Designing a nanobody against sulfur reduction protein DsrE

The target is the bacterial sulfur reduction protein DsrE: MSTVLITLREGPYGSEMPFTALKLAGTILAEHPQTAVRLFLVSDAVHCAVDQQTPPEGWPNIGEMLRDVIARGAEVKLCVTCVKARGLTYIPLIPGAGIGSMSDFSDWTVTSDRVISL

The starting binder is a nanobody, numbered sequentially along its chain: EVQLVESGGGLVQAGGSLRLSCAASGRTSSIHYMGWFRQAPGKERTFVARIVLSVSGTYYADSVKGRFTISRDNAKNTVYLQMNSLKPEDTAIYYCAALTYVKGRPPEFYWGQGTQVTVSS

Co-folded model of the target and the binder:
């Protein structure tokens, strides 16, 4: 059994990286069912976890992709400082997405077998 | 840590149904998800289904979609696998599994002892 930490730094809809990170997480959960998948969202990436996203028709819905990987087994945390700085403290998040401190980020980094930054 | 005890296995004719149970005990608050794997004679252990406890999200192997349903009982830390329309190829030892998260430790994967399911033609 191994553990993968995916750190995501970029916000939804301004970059392909959230889509790629969530596709990777989903693919690991499907193809490697004994691998633990963690996602830590920093900086603008904390917006990926805001509930009720409605992007233009034809765009992948990053919020729904995040909801899907959570439902399939990924553990997701958002940087608390990043959330607060962006005024998101009281904004509903996708169910199952949690808030994490730098202590949580540090812990996940040192206890994961692989760390990938996107 | 976490102990997992399966029950509900047995012999059933093709087309029949069984319901497996897995009771978790110990540090159950650390469980992120529970699920089922199965191992046919001479084969590797393969994924069947999982349920993420916080959101009750479910995920199934393609071979069982539409026939098996995983569910949970919040009051008892128990997970169920309802197996309908059983086929001889579903014959296997079914193992309950749990993925746990504890701060300061790597995630850990726990297994039950297994329960035999035999589907006769």
């Amino acid at each position: 059994m191994s553990t993968v930490l995916i750190t995501l730094r970029e916000g939804p809809y301004g970059s392909e990286m959230p889509f790629t990170a969530l596709k990777l997480a989903g693919t690991i959960l499907a193809e490697h069912p004994q691998t633990a998948v963690r996602l830590f969202l920093v900086s603008d990436a904390v917006h990926c976890a805001v509930d009720q996203q409605t992007p233009p028709e034809g765009w992948p819905n990053i919020g729904e992709m995040l909801r899907d990987v959570i439902a399939r087994g990924a553990e997701v945390k958002l940087c608390v400082t990043c959330v607060k700085a962006r005024g998101l403290t009281y904004i509903p998040l996708i169910p199952g997405a949690g808030i994490g401190s730098m202590s949580d980020f540090s812990d996940w980094t040192v206890t994961s077998d692989r760390v990938i930054s996107l | 840590e976490v102990q997992l005890v399966e029950s509900g296995g047995g012999l059933v004719q093709a087309g029949g149904s069984l319901r497996l149970s897995c009771a978790a005990s110990g540090r159950t608050s650390s469980i992120h998800y529970m699920g089922w794997f199965r191992q046919a004679p001479g084969k590797e252990r393969t994924f069947v289904a999982r349920i993420v406890l916080s959101v009750s999200g479910t995920y199934y192997a393609d071979s069982v979609k539409g026939r098996f349903t995983i569910s949970r009982d919040n009051a008892k830390n128990t997970v169920y696998l309802q197996m309908n329309s059983l086929k001889p190829e579903d014959t296997a030892i079914y193992y309950c599994a749990a993925l746990t998260y504890v701060k300061g430790r790597p995630p850990e994967f726990y297994w039950g002892q297994g329960t035999q399911v035999t589907v006769s033609s």

All structures and binding effects here are computed predictions, and experiments might show otherwise.

The first change is G57I, in the binder's CDR2 loop, where Gly57 only grazes target Ala71. G57I leaves the nanobody a much weaker predicted binder. The variant cannot be placed reliably on the target. Glycine may be needed for its small size or its backbone flexibility, and the starting sequence remains the working design.

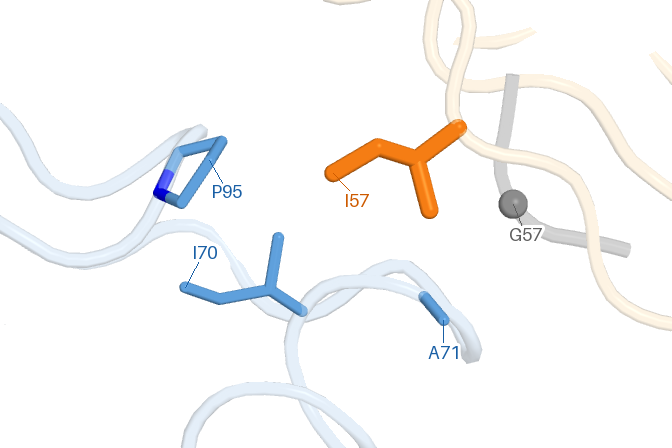
G57I is shown near target Ile70, Ala71 and Pro95, with the old residue gray, the new side chain orange and target residues blue. Here and below, any dashes link polar atoms that lie close in one sampled model; only those that persist from model to model count as bonds in the text.

Y59R replaces a CDR2 tyrosine that rests against target Ala30 and Arg72. This variant, set against the working design, is predicted to be a far weaker binder. No dependable bound structure emerges. Losing the ring probably costs packing, and a positive charge beside target Arg72 may add repulsion.

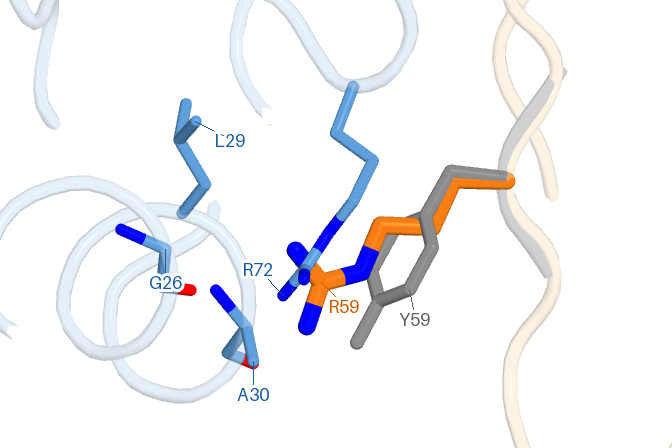
Y59R is overlaid on the earlier design's pose, near target Leu29, Ala30 and Arg72.

V55Y enlarges a CDR2 valine that sits against target Ile70 and Pro95. Following V55Y, the target is expected to be bound far less well than by the working design. The variant's position is uncertain, but tyrosine may be too bulky for this nonpolar patch.

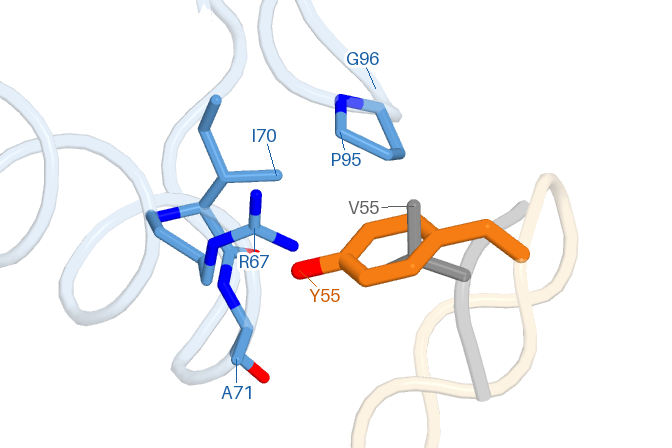
V55Y is shown with target Ile70, Ala71, Pro95 and Gly96.

In CDR3, L99I alters a leucine that contacts target Ala36. My read on the prediction for L99I is a probable loss in affinity. Isoleucine meets target Met1 instead, suggesting that branching nearer the backbone trades a useful contact for a poorer one.

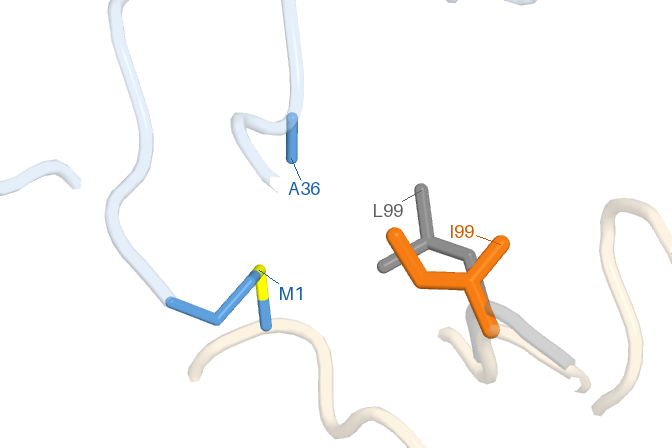
L99I is shown with target Met1 and Ala36.

Y33G removes the CDR1 side chain that lies against target Gly73. Predicted binding after Y33G is greatly reduced. The model finds no convincing way to seat the variant. Glycine probably leaves a gap at the interface and may also loosen the loop.

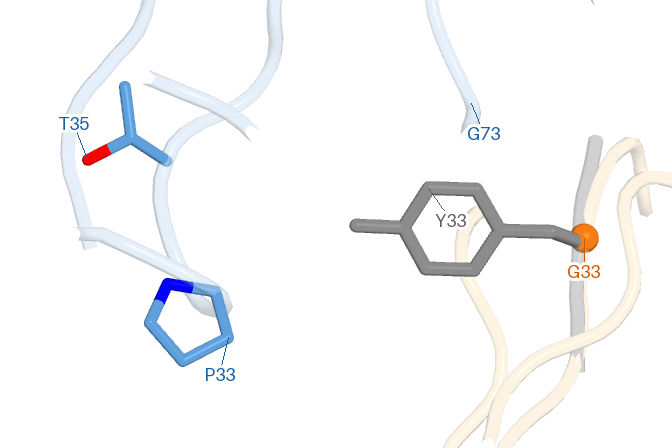
Y33G is overlaid on the earlier design's pose, near target Pro33, Thr35 and Gly73.

V55K puts lysine in place of the valine touching target Ile70 and Pro95. With this variant, binding is expected to fall sharply relative to the working design. Its contacts cannot be assigned with confidence, but a long, charged chain seems a poor match for a spot that accommodates compact, nonpolar valine.

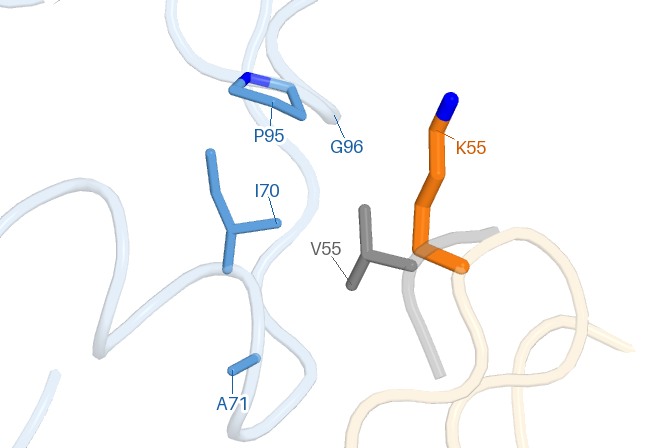
V55K is shown with target Ile70, Ala71, Pro95 and Gly96.

R105W changes a CDR3 arginine that only brushes target Arg38, Asp107 and Thr111. R105W leaves the nanobody an about equally good predicted binder. Tryptophan has marginal contact with target Arg38 and Thr111, so neither side chain appears to contribute much. The change is not kept.

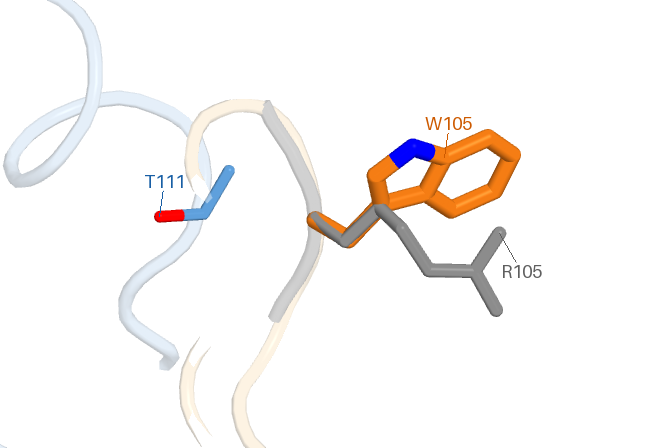
R105W is shown with target Thr111.

R50H replaces the CDR2 arginine that hydrogen-bonds to the backbone of target Pro33 and Arg72. Set against the working design, this variant is modelled as a much weaker binder. It has no reliable placement. Arginine can donate hydrogen bonds to separate backbone carbonyls at once, and histidine is probably too short to bridge them.

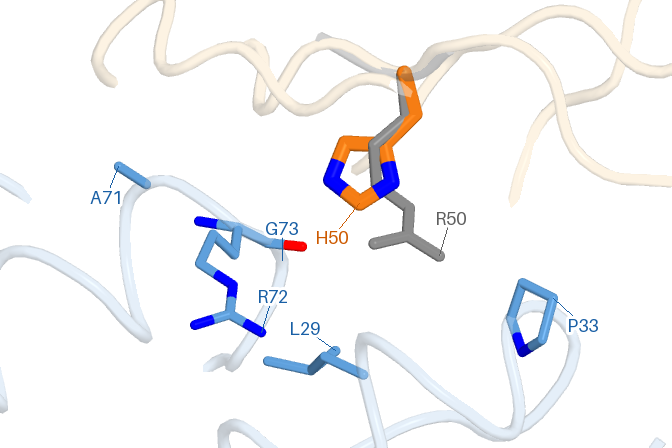
R50H is overlaid on the earlier design's pose, near target Leu29, Pro33 and Arg72.

Y59I swaps the ring lying on target Ala30 and Arg72 for a branched aliphatic group. Following Y59I, the target is predicted to be bound far more weakly. Isoleucine keeps the contact with target Arg72 but not Ala30, and the backbone hydrogen bond from binder Gly104 to target Asp107 also disappears. Being hydrophobic is apparently not enough here.

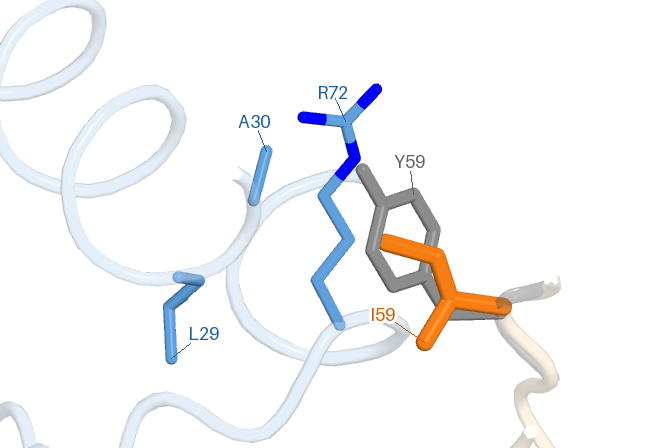
Y59I is shown with target Leu29, Ala30 and Arg72.

P107L alters a CDR3 proline nestled among target Thr3, Ala36 and Arg38. I read the prediction for P107L as a probable large loss in affinity. No trustworthy complex results. Proline may both fit this surface and hold the loop in shape, which leucine would do less well.

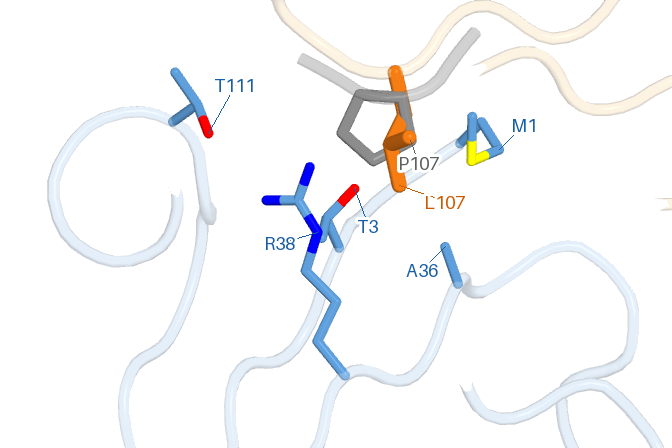
P107L is shown with target Thr3, Ala36 and Arg38.

R105Y returns to the arginine that skims target Arg38, Asp107 and Thr111. Computed binding after R105Y is essentially unchanged. Like tryptophan, tyrosine makes only glancing contact with target Arg38 and Thr111, which suggests a tolerant edge position. The working design keeps Arg105.

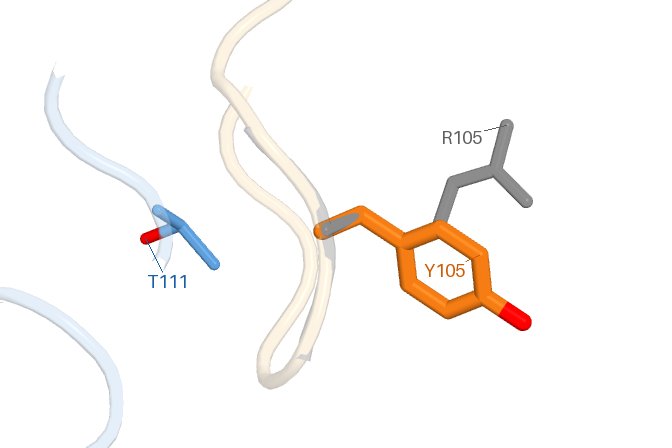
R105Y is shown with target Thr111.

Y59S puts a small polar residue in place of the tyrosine contacting target Ala30 and Arg72. For this variant, binding is expected to drop steeply relative to the working design. Serine scarcely reaches target Arg72. Taken with the arginine and isoleucine variants, this points to a need for tyrosine's broad ring.

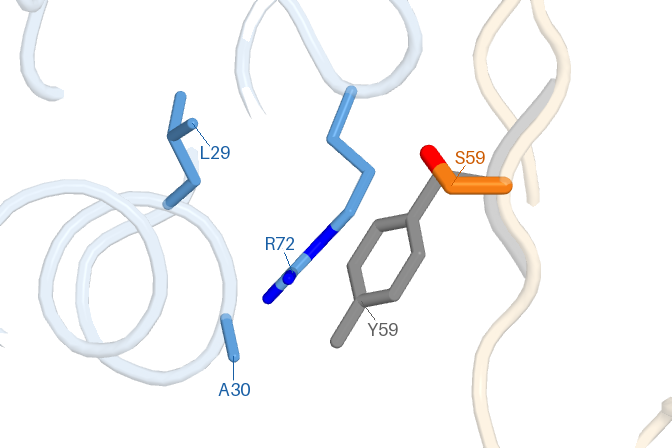
Y59S is shown with target Leu29, Ala30 and Arg72.

S54K lengthens a CDR2 serine that has no consistent contact with the target. S54K makes the nanobody a stronger predicted binder. Lysine lies against target Gly96 and hydrogen-bonds to its backbone, while binder Val55 loses contact with target Pro95. The added reach seems to outweigh that loss, and S54K joins the working design.

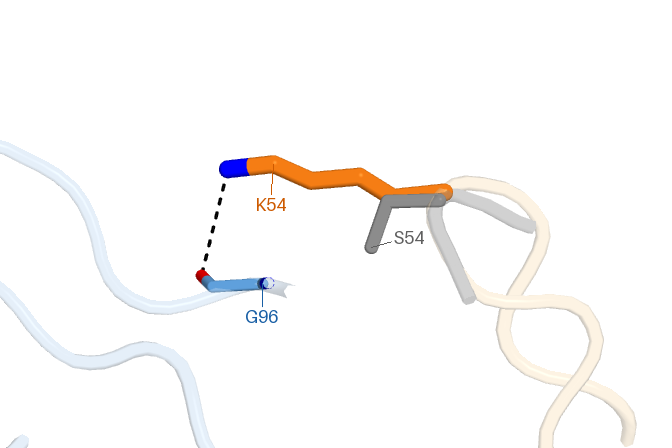
S54K is shown with target Gly96.

V52A trims a CDR2 valine in light contact with target Ile70, Ala71, Arg72 and Gly73. Set against the new working design, the variant is predicted to be a far weaker binder. Its bound arrangement is unresolved. Such faint contacts do not explain so large an effect, though valine may support the shape of CDR2.

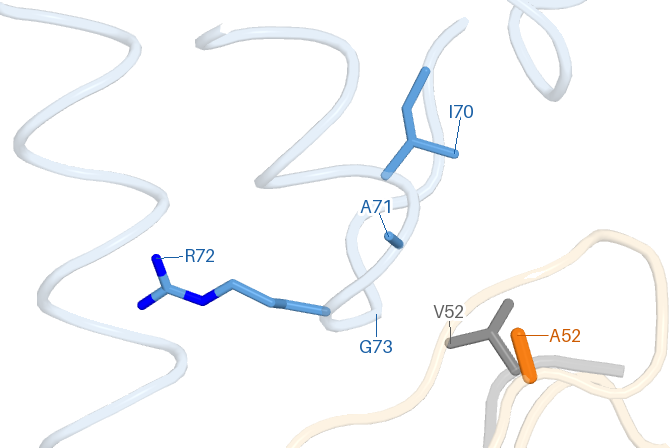
V52A is overlaid on the earlier design's pose, near target Ile70, Ala71, Arg72 and Gly73.

Y101E puts an acid in place of the CDR3 tyrosine resting on target Glu75. Following Y101E, the target is expected to be bound better than by the working design. Glutamate forms a salt bridge with target Arg38, although it lies near the like charge of target Glu75. Binder Lys103 also gains a salt bridge to target Asp107, and binder Val55 regains target Pro95. These gains plausibly outweigh the repulsion, and the working design becomes S54K+Y101E.

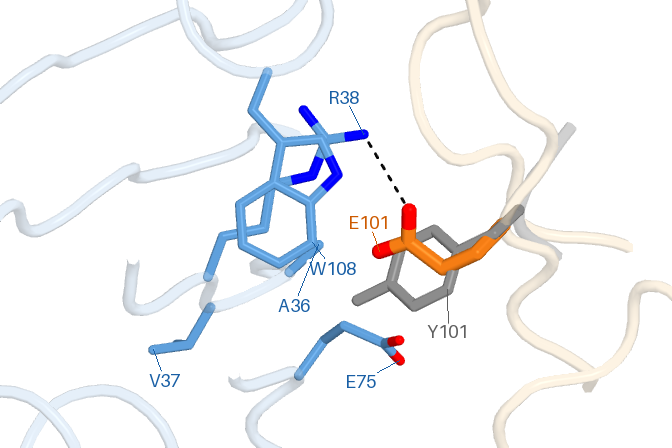
Y101E is shown with target Arg38 and Glu75.

Y33S shortens the CDR1 tyrosine that covers target Gly73. My read on the modelled Y33S variant is that it probably loses much of its affinity. As with glycine, no clear binding geometry emerges, suggesting that a small residue cannot span the distance to the target.

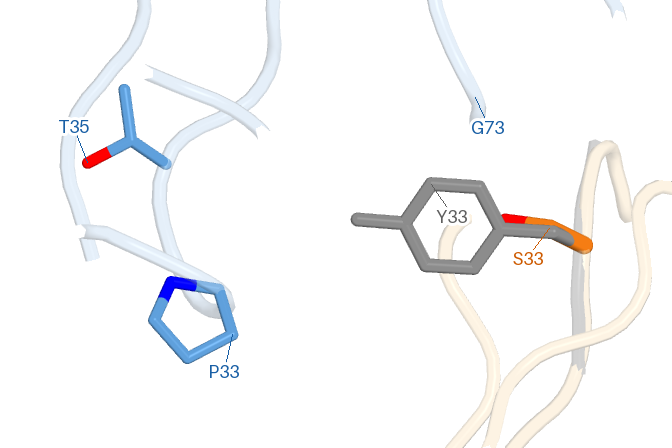
Y33S is overlaid on the earlier design's pose, near target Pro33, Thr35 and Gly73.

V55L adds a carbon to the side chain touching target Ile70 and Pro95. Predicted binding after V55L is reduced. Leucine contacts target Pro95 and Gly96 but leaves Ile70. Valine's compact shape seems to fit best, with nonpolar leucine a milder mismatch than tyrosine or lysine, so the binder keeps Val55.

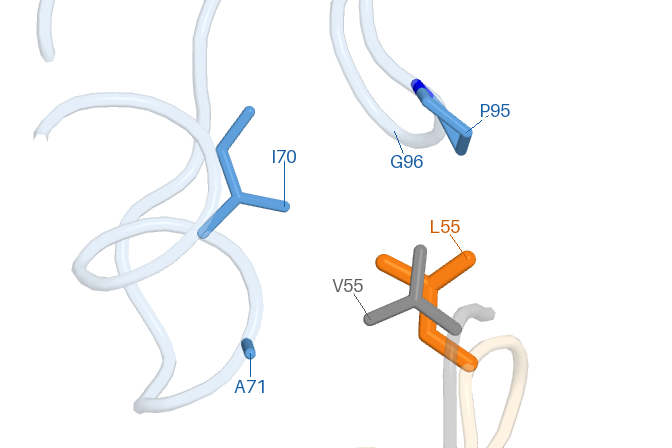
V55L is shown with target Ile70, Pro95 and Gly96.

Y33R exchanges the ring on target Gly73 for a long, positively charged side chain. With this variant, binding is expected to increase relative to the working design. Arginine hydrogen-bonds to the backbone of target Pro33 and Thr35, while binder Val55 again loses target Pro95. Unlike glycine or serine, arginine has the length to reach these backbone groups, which probably explains the gain. The change is kept.

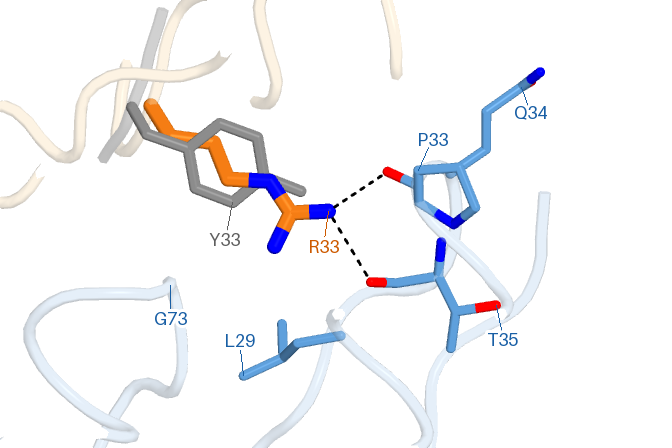
Y33R is shown with target Pro33, Thr35 and Gly73.

The best design overall is Y33R+S54K+Y101E, with a confidently modelled interface and much stronger predicted binding than the start: EVQLVESGGGLVQAGGSLRLSCAASGRTSSIHRMGWFRQAPGKERTFVARIVLKVSGTYYADSVKGRFTISRDNAKNTVYLQMNSLKPEDTAIYYCAALTEVKGRPPEFYWGQGTQVTVSS

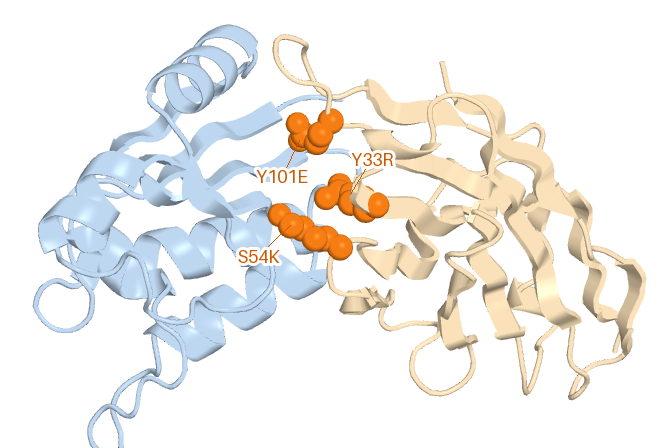
The final complex is shown with the target pale blue, the binder pale orange and the side chains changed by Y33R+S54K+Y101E as orange spheres.

Against this target, the predictions favor long hydrogen-bond donors that reach exposed backbone. Binder Arg33 engages target Pro33 and Thr35, binder Arg50 engages target Leu29, Pro33 and Arg72, and binder Lys54 reaches target Gly96. Binder His32 adds a hydrogen bond to the backbone of target Gly73. The predictions also favor complementary charges in CDR3, pairing binder Glu101 with target Arg38 and binder Lys103 with target Asp104 and Asp107.

The packing positions appear to need particular shapes: the binder's aromatic Tyr59 on target Ala30 and Arg72, its compact Val55 on target Ile70, its Leu99 on target Ala36, and its rigid Pro107 among target Thr3, Ala36 and Arg38. Binder Phe37, Phe47, Phe109 and Trp111 cover the area around target Pro33 and Gln34, though no variant tests them. Binder position 105 accepts large aromatic residues without predicted benefit. The predictions argue against shrinking binder positions 33, 50 or 52, adding bulk at 55 or 57, and replacing Tyr59, Leu99 or Pro107, even with another nonpolar residue.